# Side-chain swaps in a minibinder against copper resistance protein B

The target is copper resistance protein B from Mariprofundus sp. KV.

Target sequence: MLPFHAQAMGDRQLFSSGSVDVDLTRLGSEIMVEWDGNWWLGSDYNKMVIRSRGEVGRQLHAHQAQLLYSRYISHFWDARIGMRYDQKPLPGWLGVAAVDGLAPYGIETGFSLYLGGKQALTGEIELAWPLQLTQKWVLEPYADISWSGREYIAADAGAGINLINAGLIFRYEFNRHIATYIDVYYATHTGSTRSLKRVAGEDVERGGVKIGLRLFNW

Starting binder sequence: DDDDKIPAPISDLIREVYRTLYRFVFYGVLSVEEAREYLRREYPDYSRKRLEETIDEFLREYR

Computed backbone of the complex, before any changes:
């Protein structure tokens, strides 16, 4: 029997919620479906979080899943630790340490460190700034920045900042559970990663328009 | 009056109130009174006492 399971369930109220973005974009001649979802289950200060994000066209191009323990550290910030599994493009497990929250002026902010894999230490900064234009229309500039602690030349990946993705989302929120959006974005490899990928004949930048749906607060 | 009636984690509710105030009030889409009504309608189980305290705290920080 699982005694701490019974105590957690018997005397505590558990909550859950989640969100998912699903969108379409064109990459060359291929239509890509992209998703980014998260779900949590927990109590006032302690949550388990599952995140899944990826993209698929004719084949699965990328998929990452995370299982995290999330701990409240202030009214605006949570600390998270756990594991990440990459299925594509390079399969593997990574440890995760992250901080996520609400910065001043309403900026949604995330910092993640990833331990293990071929580059030993990598990281990600995620910023989003929802600017309310009307009661239902939102303009949301965002940026994602990736970096690595060391190079891995066999995969044309350099140290330092190596990917910047930025965009503007125009979102119509039908209610607090359902929205549709258009995202105009630009992403580029930077630093030595850009040089390595260019020499290898790989794409160093990508831009376009995404059209999607967000289901949230469920 | 009913601080015991919290249907979601307190930290999540406080953060959601701040998100609402940033999105609607700080940038001038709703008045404070309109935002109060929105929050009461969208979070009916959130303690009215705690909601008012959270709104007052936000306003003190950004006056």
């Amino acid at each position: 029997m699982l005694p701490f399971h019974a105590q957690a369930m018997g005397d505590r109220q558990l909550f859950s919620s989640g969100s998912v973005d699903v969108d379409l974009t064109r990459l060359g001649s291929e239509i890509m479906v992209e998703w980014d979802g998260n779900w949590w289950l927990g109590s006032d200060y302690n949550k388990m979080v599952i995140r899944s994000r990826g993209e698929v066209g004719r084949q699965l191009h990328a998929h990452q899943a995370q299982l995290l323990y999330s701990r409240y550290i202030s009214h605006f910030w949570d600390a998270r630790i756990g594991m990440r599994y990459d299925q594509k493009p390079l399969p593997g497990w990574l440890g995760v340490a992250a901080v996520d929250g609400l910065a001043p002026y309403g900026i949604e902010t995330g910092f993640s460190l990833y331990l293990g894999g071929k580059q030993a230490l990598t990281g990600e900064i995620e910023l989003a700034w929802p600017l309310q234009l009307t009661q239902k229309w939102v303009l949301e500039p965002y940026a994602d920045i990736s970096w690595s602690g060391r190079e891995y030349i066999a995969a044309d990946a350099g140290a330092g900042i190596n990917l910047i993705n930025a965009g503007l989302i125009f979102r119509y929120e039908f209610n607090r559970h359902i929205a549709t959006y258009i995202d105009v974005y630009y992403a580029t490899h930077t630093g030595s990663t850009r040089s390595l990928k260019r020499v290898a004949g790989e794409d160093v930048e990508r831009g376009g328009v995404k059209i999607g749906l967000r289901l949230f607060n469920w | 009056d009913d601080d015991d009636k919290i249907p979601a984690p307190i930290s999540d509710l406080i953060r959601e109130v701040y998100r609402t105030l940033y999105r609607f009030v700080f940038y001038g889409v709703l008045s404070v009174e309109e935002a109060r009504e929105y929050l009461r309608r969208e979070y009916p189980d959130y303690s009215r006492k705690r909601l008012e305290e959270t709104i007052d705290e936000f306003l003190r920080e950004y006056r």

All structures and binding effects described here are computed estimates that would need confirming by experiment.

## The first helix and its neighbouring loops

Swapping binder Pro9 to His, Phe24 to Thr and Val29 to Lys yields a far looser predicted binder than the starting design. Originally, Pro9 rests against target Phe15, Ser43 and Asp44, while Phe24 and Val29 meet the target loop carrying Gln132 and Gln135. The variant cannot be placed reliably, so the loss cannot be traced to one swap.

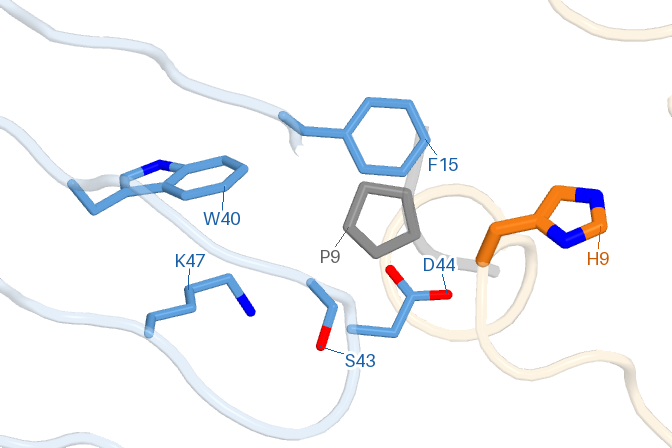
Binder Pro9 to His near target Phe15, Ser43 and Asp44, with the old side chain gray, the new one orange and target residues blue. Here and below, any dashes link polar atoms that lie close in one sampled model; the description keeps to bonds found in a majority of the models.

Binder Phe24 to Tyr alone brings essentially no predicted change from the starting design, which is retained. The tyrosine keeps the contact with target Gln132 but loses Gln135. Other contacts are both gained and lost, which may leave the balance even.

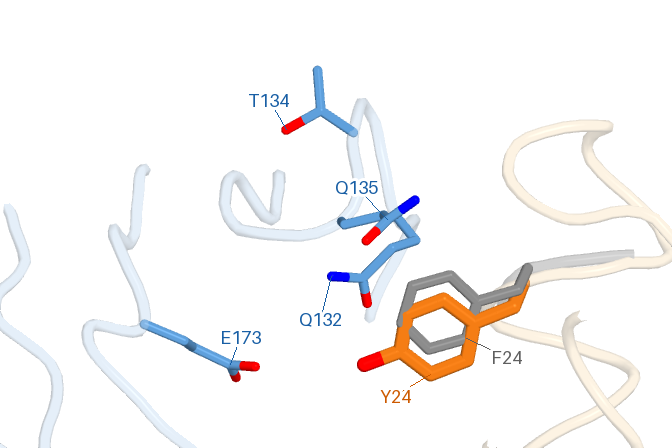
Binder Phe24 to Tyr beside target Gln132, Thr134 and Gln135.

Changing binder Arg19 to Met, Arg23 to Trp and Tyr43 to Arg is predicted to destabilize the complex greatly. The two original helix arginines form salt bridges with target Glu108 and Glu173, respectively, whereas Tyr43 only grazes target Arg176. No dependable structure emerges, but removing both charge pairs is a plausible cause.

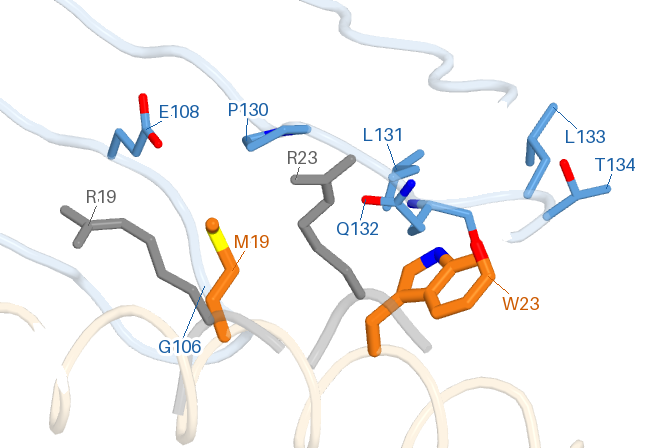
Binder Arg23 to Trp and Arg19 to Met, with target Glu108, Pro130 and Gln132.

The design with binder Arg19 to Val, Val29 to Leu and Glu42 to Gln is expected to bind far less tightly than the start. Its new contacts are uncertain. Valine cannot replace the salt bridge to target Glu108, though the larger leucine might also fit poorly against target Gln132, Thr134 and Gln135.

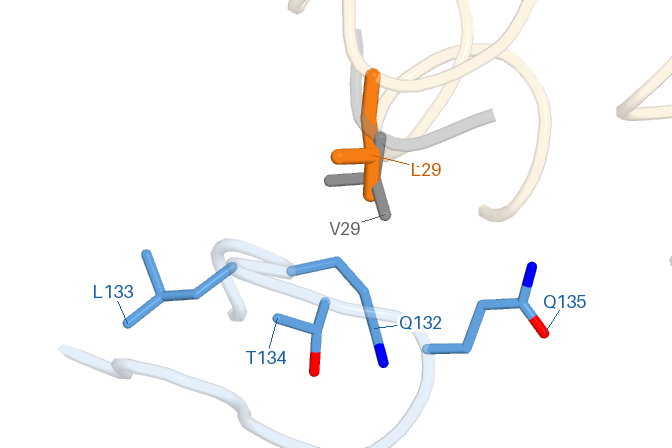
Binder Val29 to Leu beside the target stretch from Gln132 to Gln135.

For binder Ile10 to Arg with Tyr22 to Phe, the computed verdict is stabilizing, and both swaps are carried forward. At the start of the first helix, Ile10 offers only a backbone hydrogen bond to target Asp44, whereas arginine forms a salt bridge with it and touches target Phe15. Binder Phe22 keeps a ring against target Pro104, Tyr105 and Gly106, suggesting that the hydroxyl is dispensable. Either swap could account for the gain.

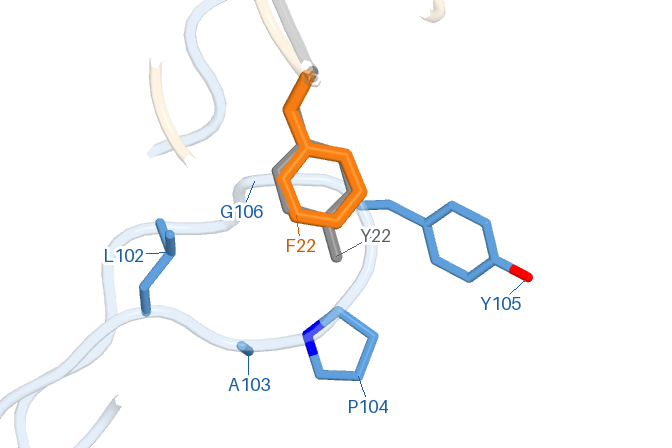
Binder Tyr22 to Phe beside target Leu102, Pro104, Tyr105 and Gly106.

## Polar and aromatic contacts along the first helix

Swapping binder Ser11 to Ala and Arg23 to Lys yields a looser predicted binder than the best design so far. Ala11 hydrogen-bonds to target Asp44 through its backbone but loses serine's contact with target Tyr72. Lys23 still touches target Gln132, without the hydrogen bond to it or the salt bridge to target Glu173. Arginine's longer reach and branched tip may therefore matter beyond its charge.

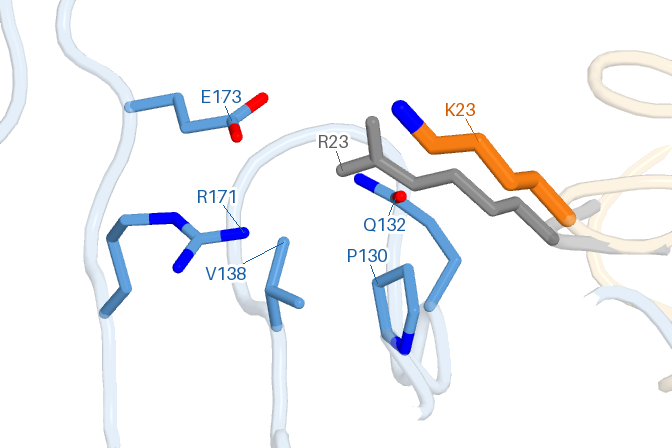
Binder Arg23 to Lys, with target Gln132, Arg171 and Glu173.

Binder Arg10 to Glu, Arg19 to Lys and Phe24 to Tyr together mark a predicted regression. The binder shifts on the target, with Lys19 keeping the salt bridge to target Glu108 and Tyr24 hydrogen-bonding to target Gln132. Glu10 loses the salt bridge to target Asp44 and brings a like charge near it, a possible source of the penalty.

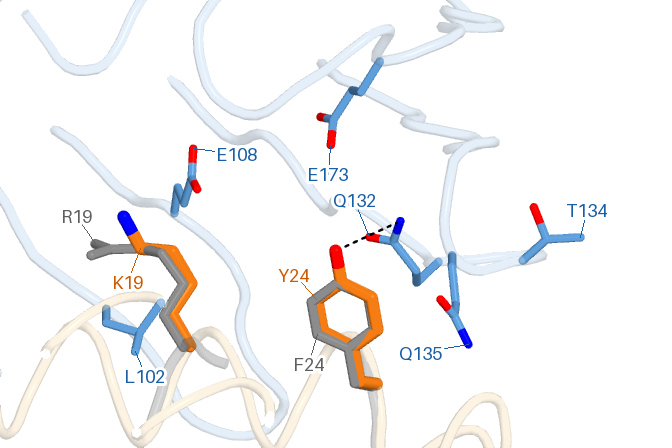
Binder Phe24 to Tyr and Arg19 to Lys, with target Leu102, Glu108 and Gln132.

Changing binder Arg10 to Leu, Ser11 to Ala and Arg15 to Glu strongly destabilizes the modelled complex. Binder Arg15 pairs with target Asp78, hydrogen-bonds to the backbone of target Ser74 and His75, and lies against target Phe76, Trp77 and Leu102. Glutamate keeps only the Leu102 contact. Losing this network probably matters most, although Leu10 also gives up the salt bridge to target Asp44.

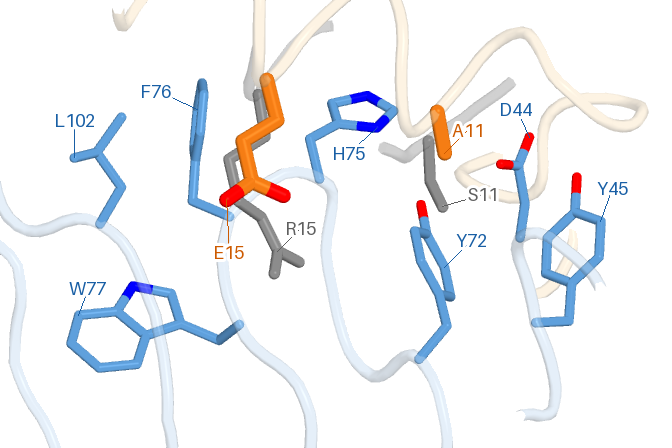
Binder Arg15 to Glu and Ser11 to Ala, with target Asp44, Tyr72, His75, Phe76, Trp77 and Leu102.

The design with binder Arg10 to Met, Tyr18 to Phe and Phe24 to Leu is predicted to bind much less tightly than the best design so far. The swaps remove the charge facing target Asp44, the hydroxyl of a ring touching target Phe76, and the ring beside target Gln132 and Gln135. Without a trustworthy model of the complex, their separate effects remain unknown.

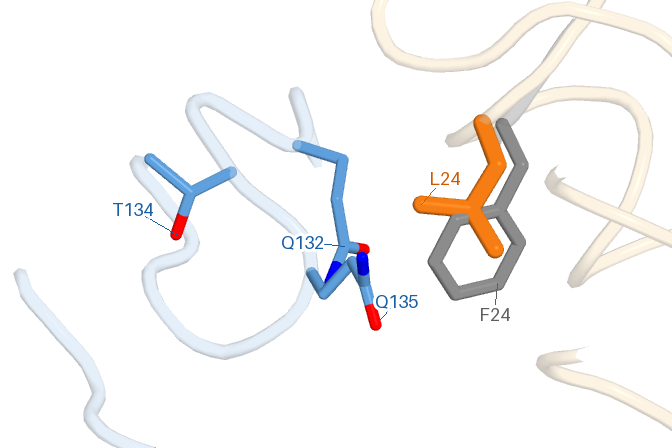
Binder Phe24 to Leu near target Gln132, Thr134 and Gln135.

For binder Ile6 to Arg, Phe24 to Tyr and Phe26 to Met, the predicted effect is stabilizing, and all three are carried forward. Loop position 6 has no steady target contact before or after. Tyr24 touches target Gln132 but no longer Gln135, and Met26 takes over the contact with target Tyr105. Binder Tyr27 loses touch with target Leu131. These contacts do not explain the gain.

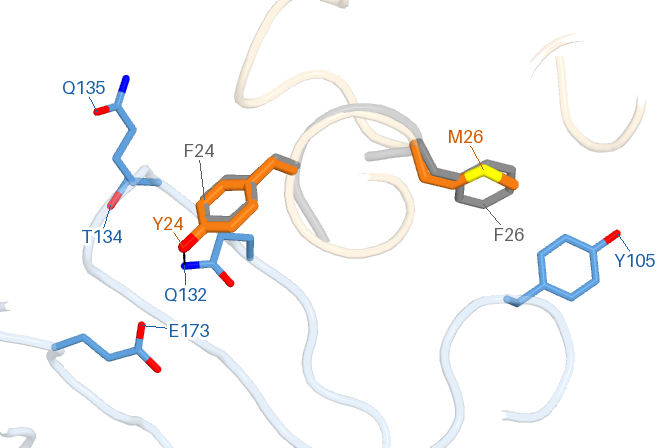
Binder Phe24 to Tyr and Phe26 to Met, with target Tyr105, Gln132 and Gln135.

Swapping binder Phe22 to Tyr, Arg23 to Val and Glu42 to Asp yields a far looser predicted binder, with no reliable placement on the target. Tyrosine at position 22 is accommodated in the starting design, so the other swaps are likelier causes. Valine cannot reproduce arginine's polar bonds to target Gln132 and Glu173, and the shorter aspartate may miss the salt bridge that Glu42 now makes with target Arg176.

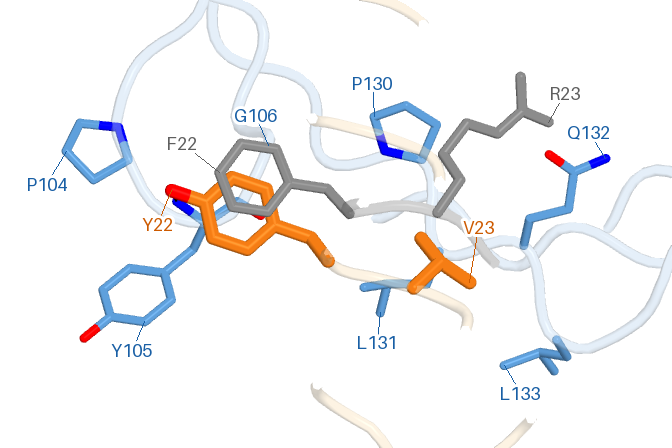
Binder Phe22 to Tyr and Arg23 to Val, with target Pro104, Tyr105, Pro130 and Gln132.

## The N-terminal loop and the far end of the first helix

Binder Ala8 to Val is a predicted improvement on the best design so far and is carried forward. Alanine makes no steady target contact, and valine only brushes target Phe15. Nearby, binder Pro9 regains contact with that ring, binder Arg6 meets target Asn217, and the backbone of binder Asp4 hydrogen-bonds to target Arg176. The branched side chain may help by settling the loop against the target, even though binder Arg10 loses its packing against target Asp44.

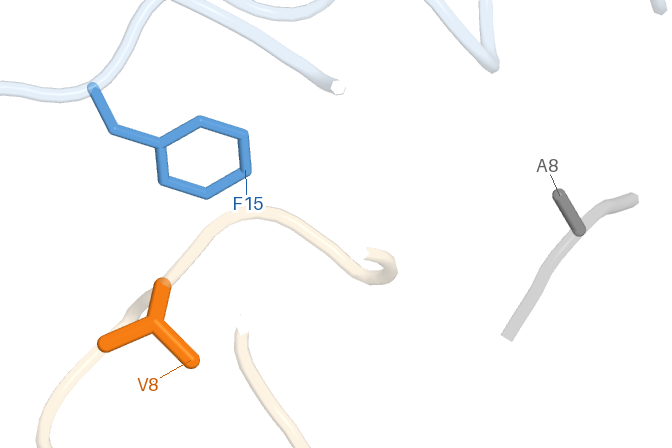
Binder Ala8 to Val near target Phe15, with the old binder laid onto the new pose.

Changing binder Arg10 to Ile, Phe22 to Lys and Arg23 to Tyr is computed to destabilize the complex severely, and the new contacts cannot be established. Lysine puts a charge where a ring covered target Leu102, Pro104, Tyr105 and Gly106, while tyrosine cannot form the salt bridge to target Glu173. Either could contribute.

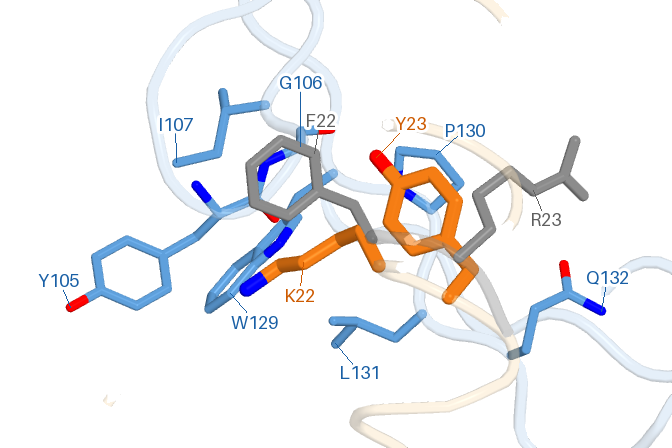
Binder Arg23 to Tyr and Phe22 to Lys near target Tyr105, Trp129 and Gln132, with the variant laid onto the earlier design's pose.

The design with binder Asp1 to Gly, Asp3 to Glu and Phe22 to Glu is expected to bind far less tightly than the best design so far. Its position on the target is unresolved. Since the two aspartates make little or no target contact, the likeliest cause is a carboxylate facing the largely nonpolar patch around target Pro104.

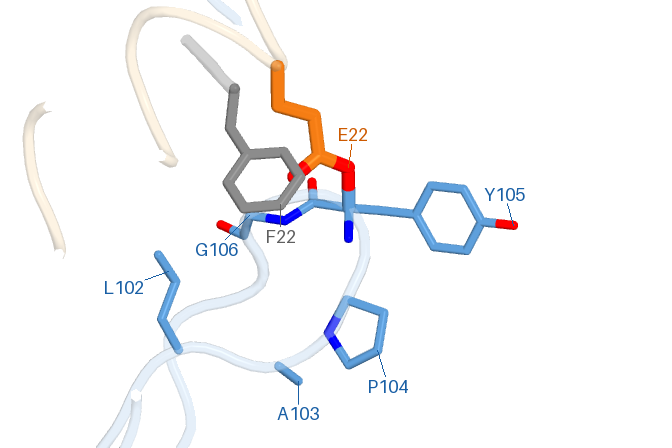
Binder Phe22 to Glu beside target Leu102, Pro104 and Tyr105.

## Charged positions on the first and second helices

For binder Asp12 to Trp, the computed verdict is destabilizing. The first helix trades a salt bridge with target Lys47 for packing against target Asp44, and the contacts from binder Asp4 to target Arg176 and from binder Arg6 to target Asn217 disappear. Added bulk appears to be a poor substitute for the charge pair.

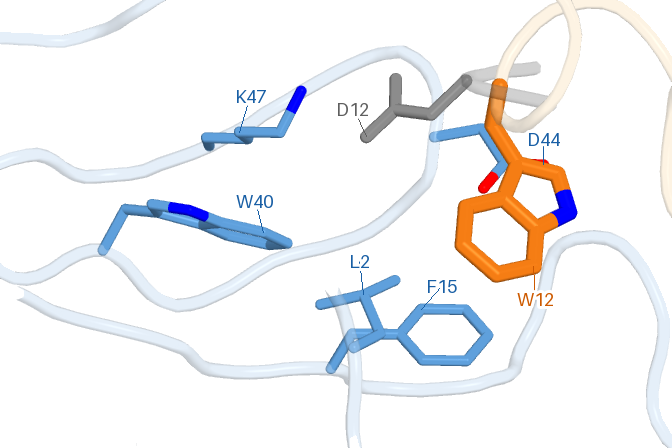
Binder Asp12 to Trp, with target Trp40, Asp44 and Lys47.

Swapping binder Arg19 to Trp alone yields a far looser predicted binder. The salt bridge to target Glu108 is no longer possible, and no convincing bound arrangement is found. Tryptophan's size may contribute, but the methionine and valine designs also fall far behind while the lysine design suffers less, which suggests a need for positive charge here.

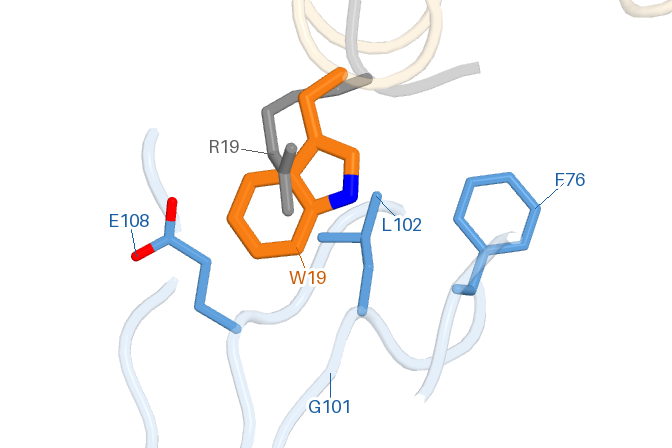
Binder Arg19 to Trp near target Phe76, Leu102 and Glu108.

Binder Thr20 to Val with Glu42 to Ile is a predicted step back from the best design so far. Position 20 has no steady target contact in either form. On the second helix, Ile42 touches target Arg176 but cannot keep glutamate's salt bridge, which may explain the decline. Binder Arg6 and Ser11 also lose contacts with target Asn217 and Tyr45, respectively.

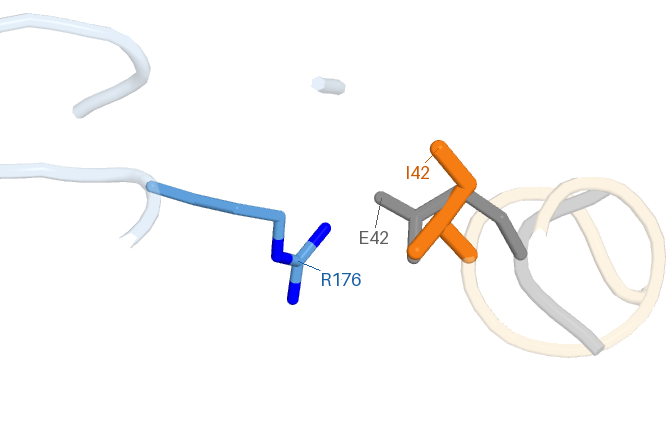
Binder Glu42 to Ile beside target Arg176.

## The whole interface

The best design overall combines Ile6 to Arg, Ala8 to Val, Ile10 to Arg, Tyr22 to Phe, Phe24 to Tyr and Phe26 to Met. It is predicted to bind far better than the start, and its interface is modelled with confidence.

Final binder sequence: DDDDKRPVPRSDLIREVYRTLFRYVMYGVLSVEEAREYLRREYPDYSRKRLEETIDEFLREYR

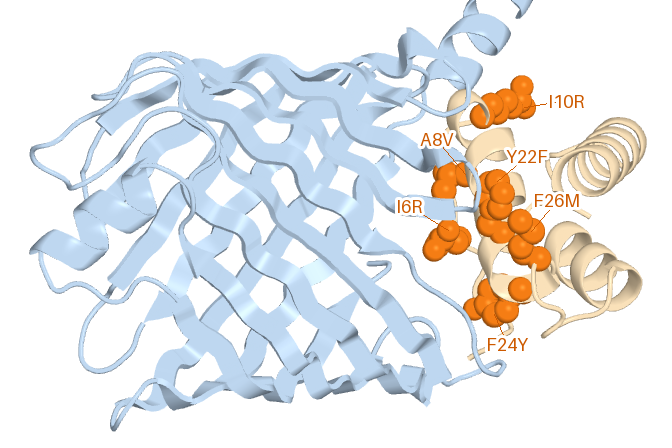
The whole final complex, with the target pale blue, the binder pale orange and the side chains that differ from the start as orange spheres.

The predictions favor a first helix whose charges complement the target's: binder Asp12, Arg15, Arg19 and Arg23 pair with target Lys47, Asp78, Glu108 and Glu173, respectively. Binder Glu42 adds a pair with target Arg176 from the second helix. Single swaps support Asp12 and Arg19, while the evidence for the others comes from combined swaps.

Around these charges, the predictions favor an aromatic ring at binder position 22 against the target's Leu102 to Gly106 stretch, and binder Val8 and Pro9 beside target Phe15. Binder position 24 accepts phenylalanine or tyrosine against target Gln132, and the small polar Ser11 fits beside target Asp44 and Tyr45. Binder Arg6, Arg10 and Met26 belong to favored combinations, though none is tested alone.

The changes to avoid, by these predictions, are a charge of either sign at binder position 22 and neutralizing or reversing the paired charges. Even lysine appears only in designs that fall behind, so arginine remains the favored side chain at binder positions 19 and 23.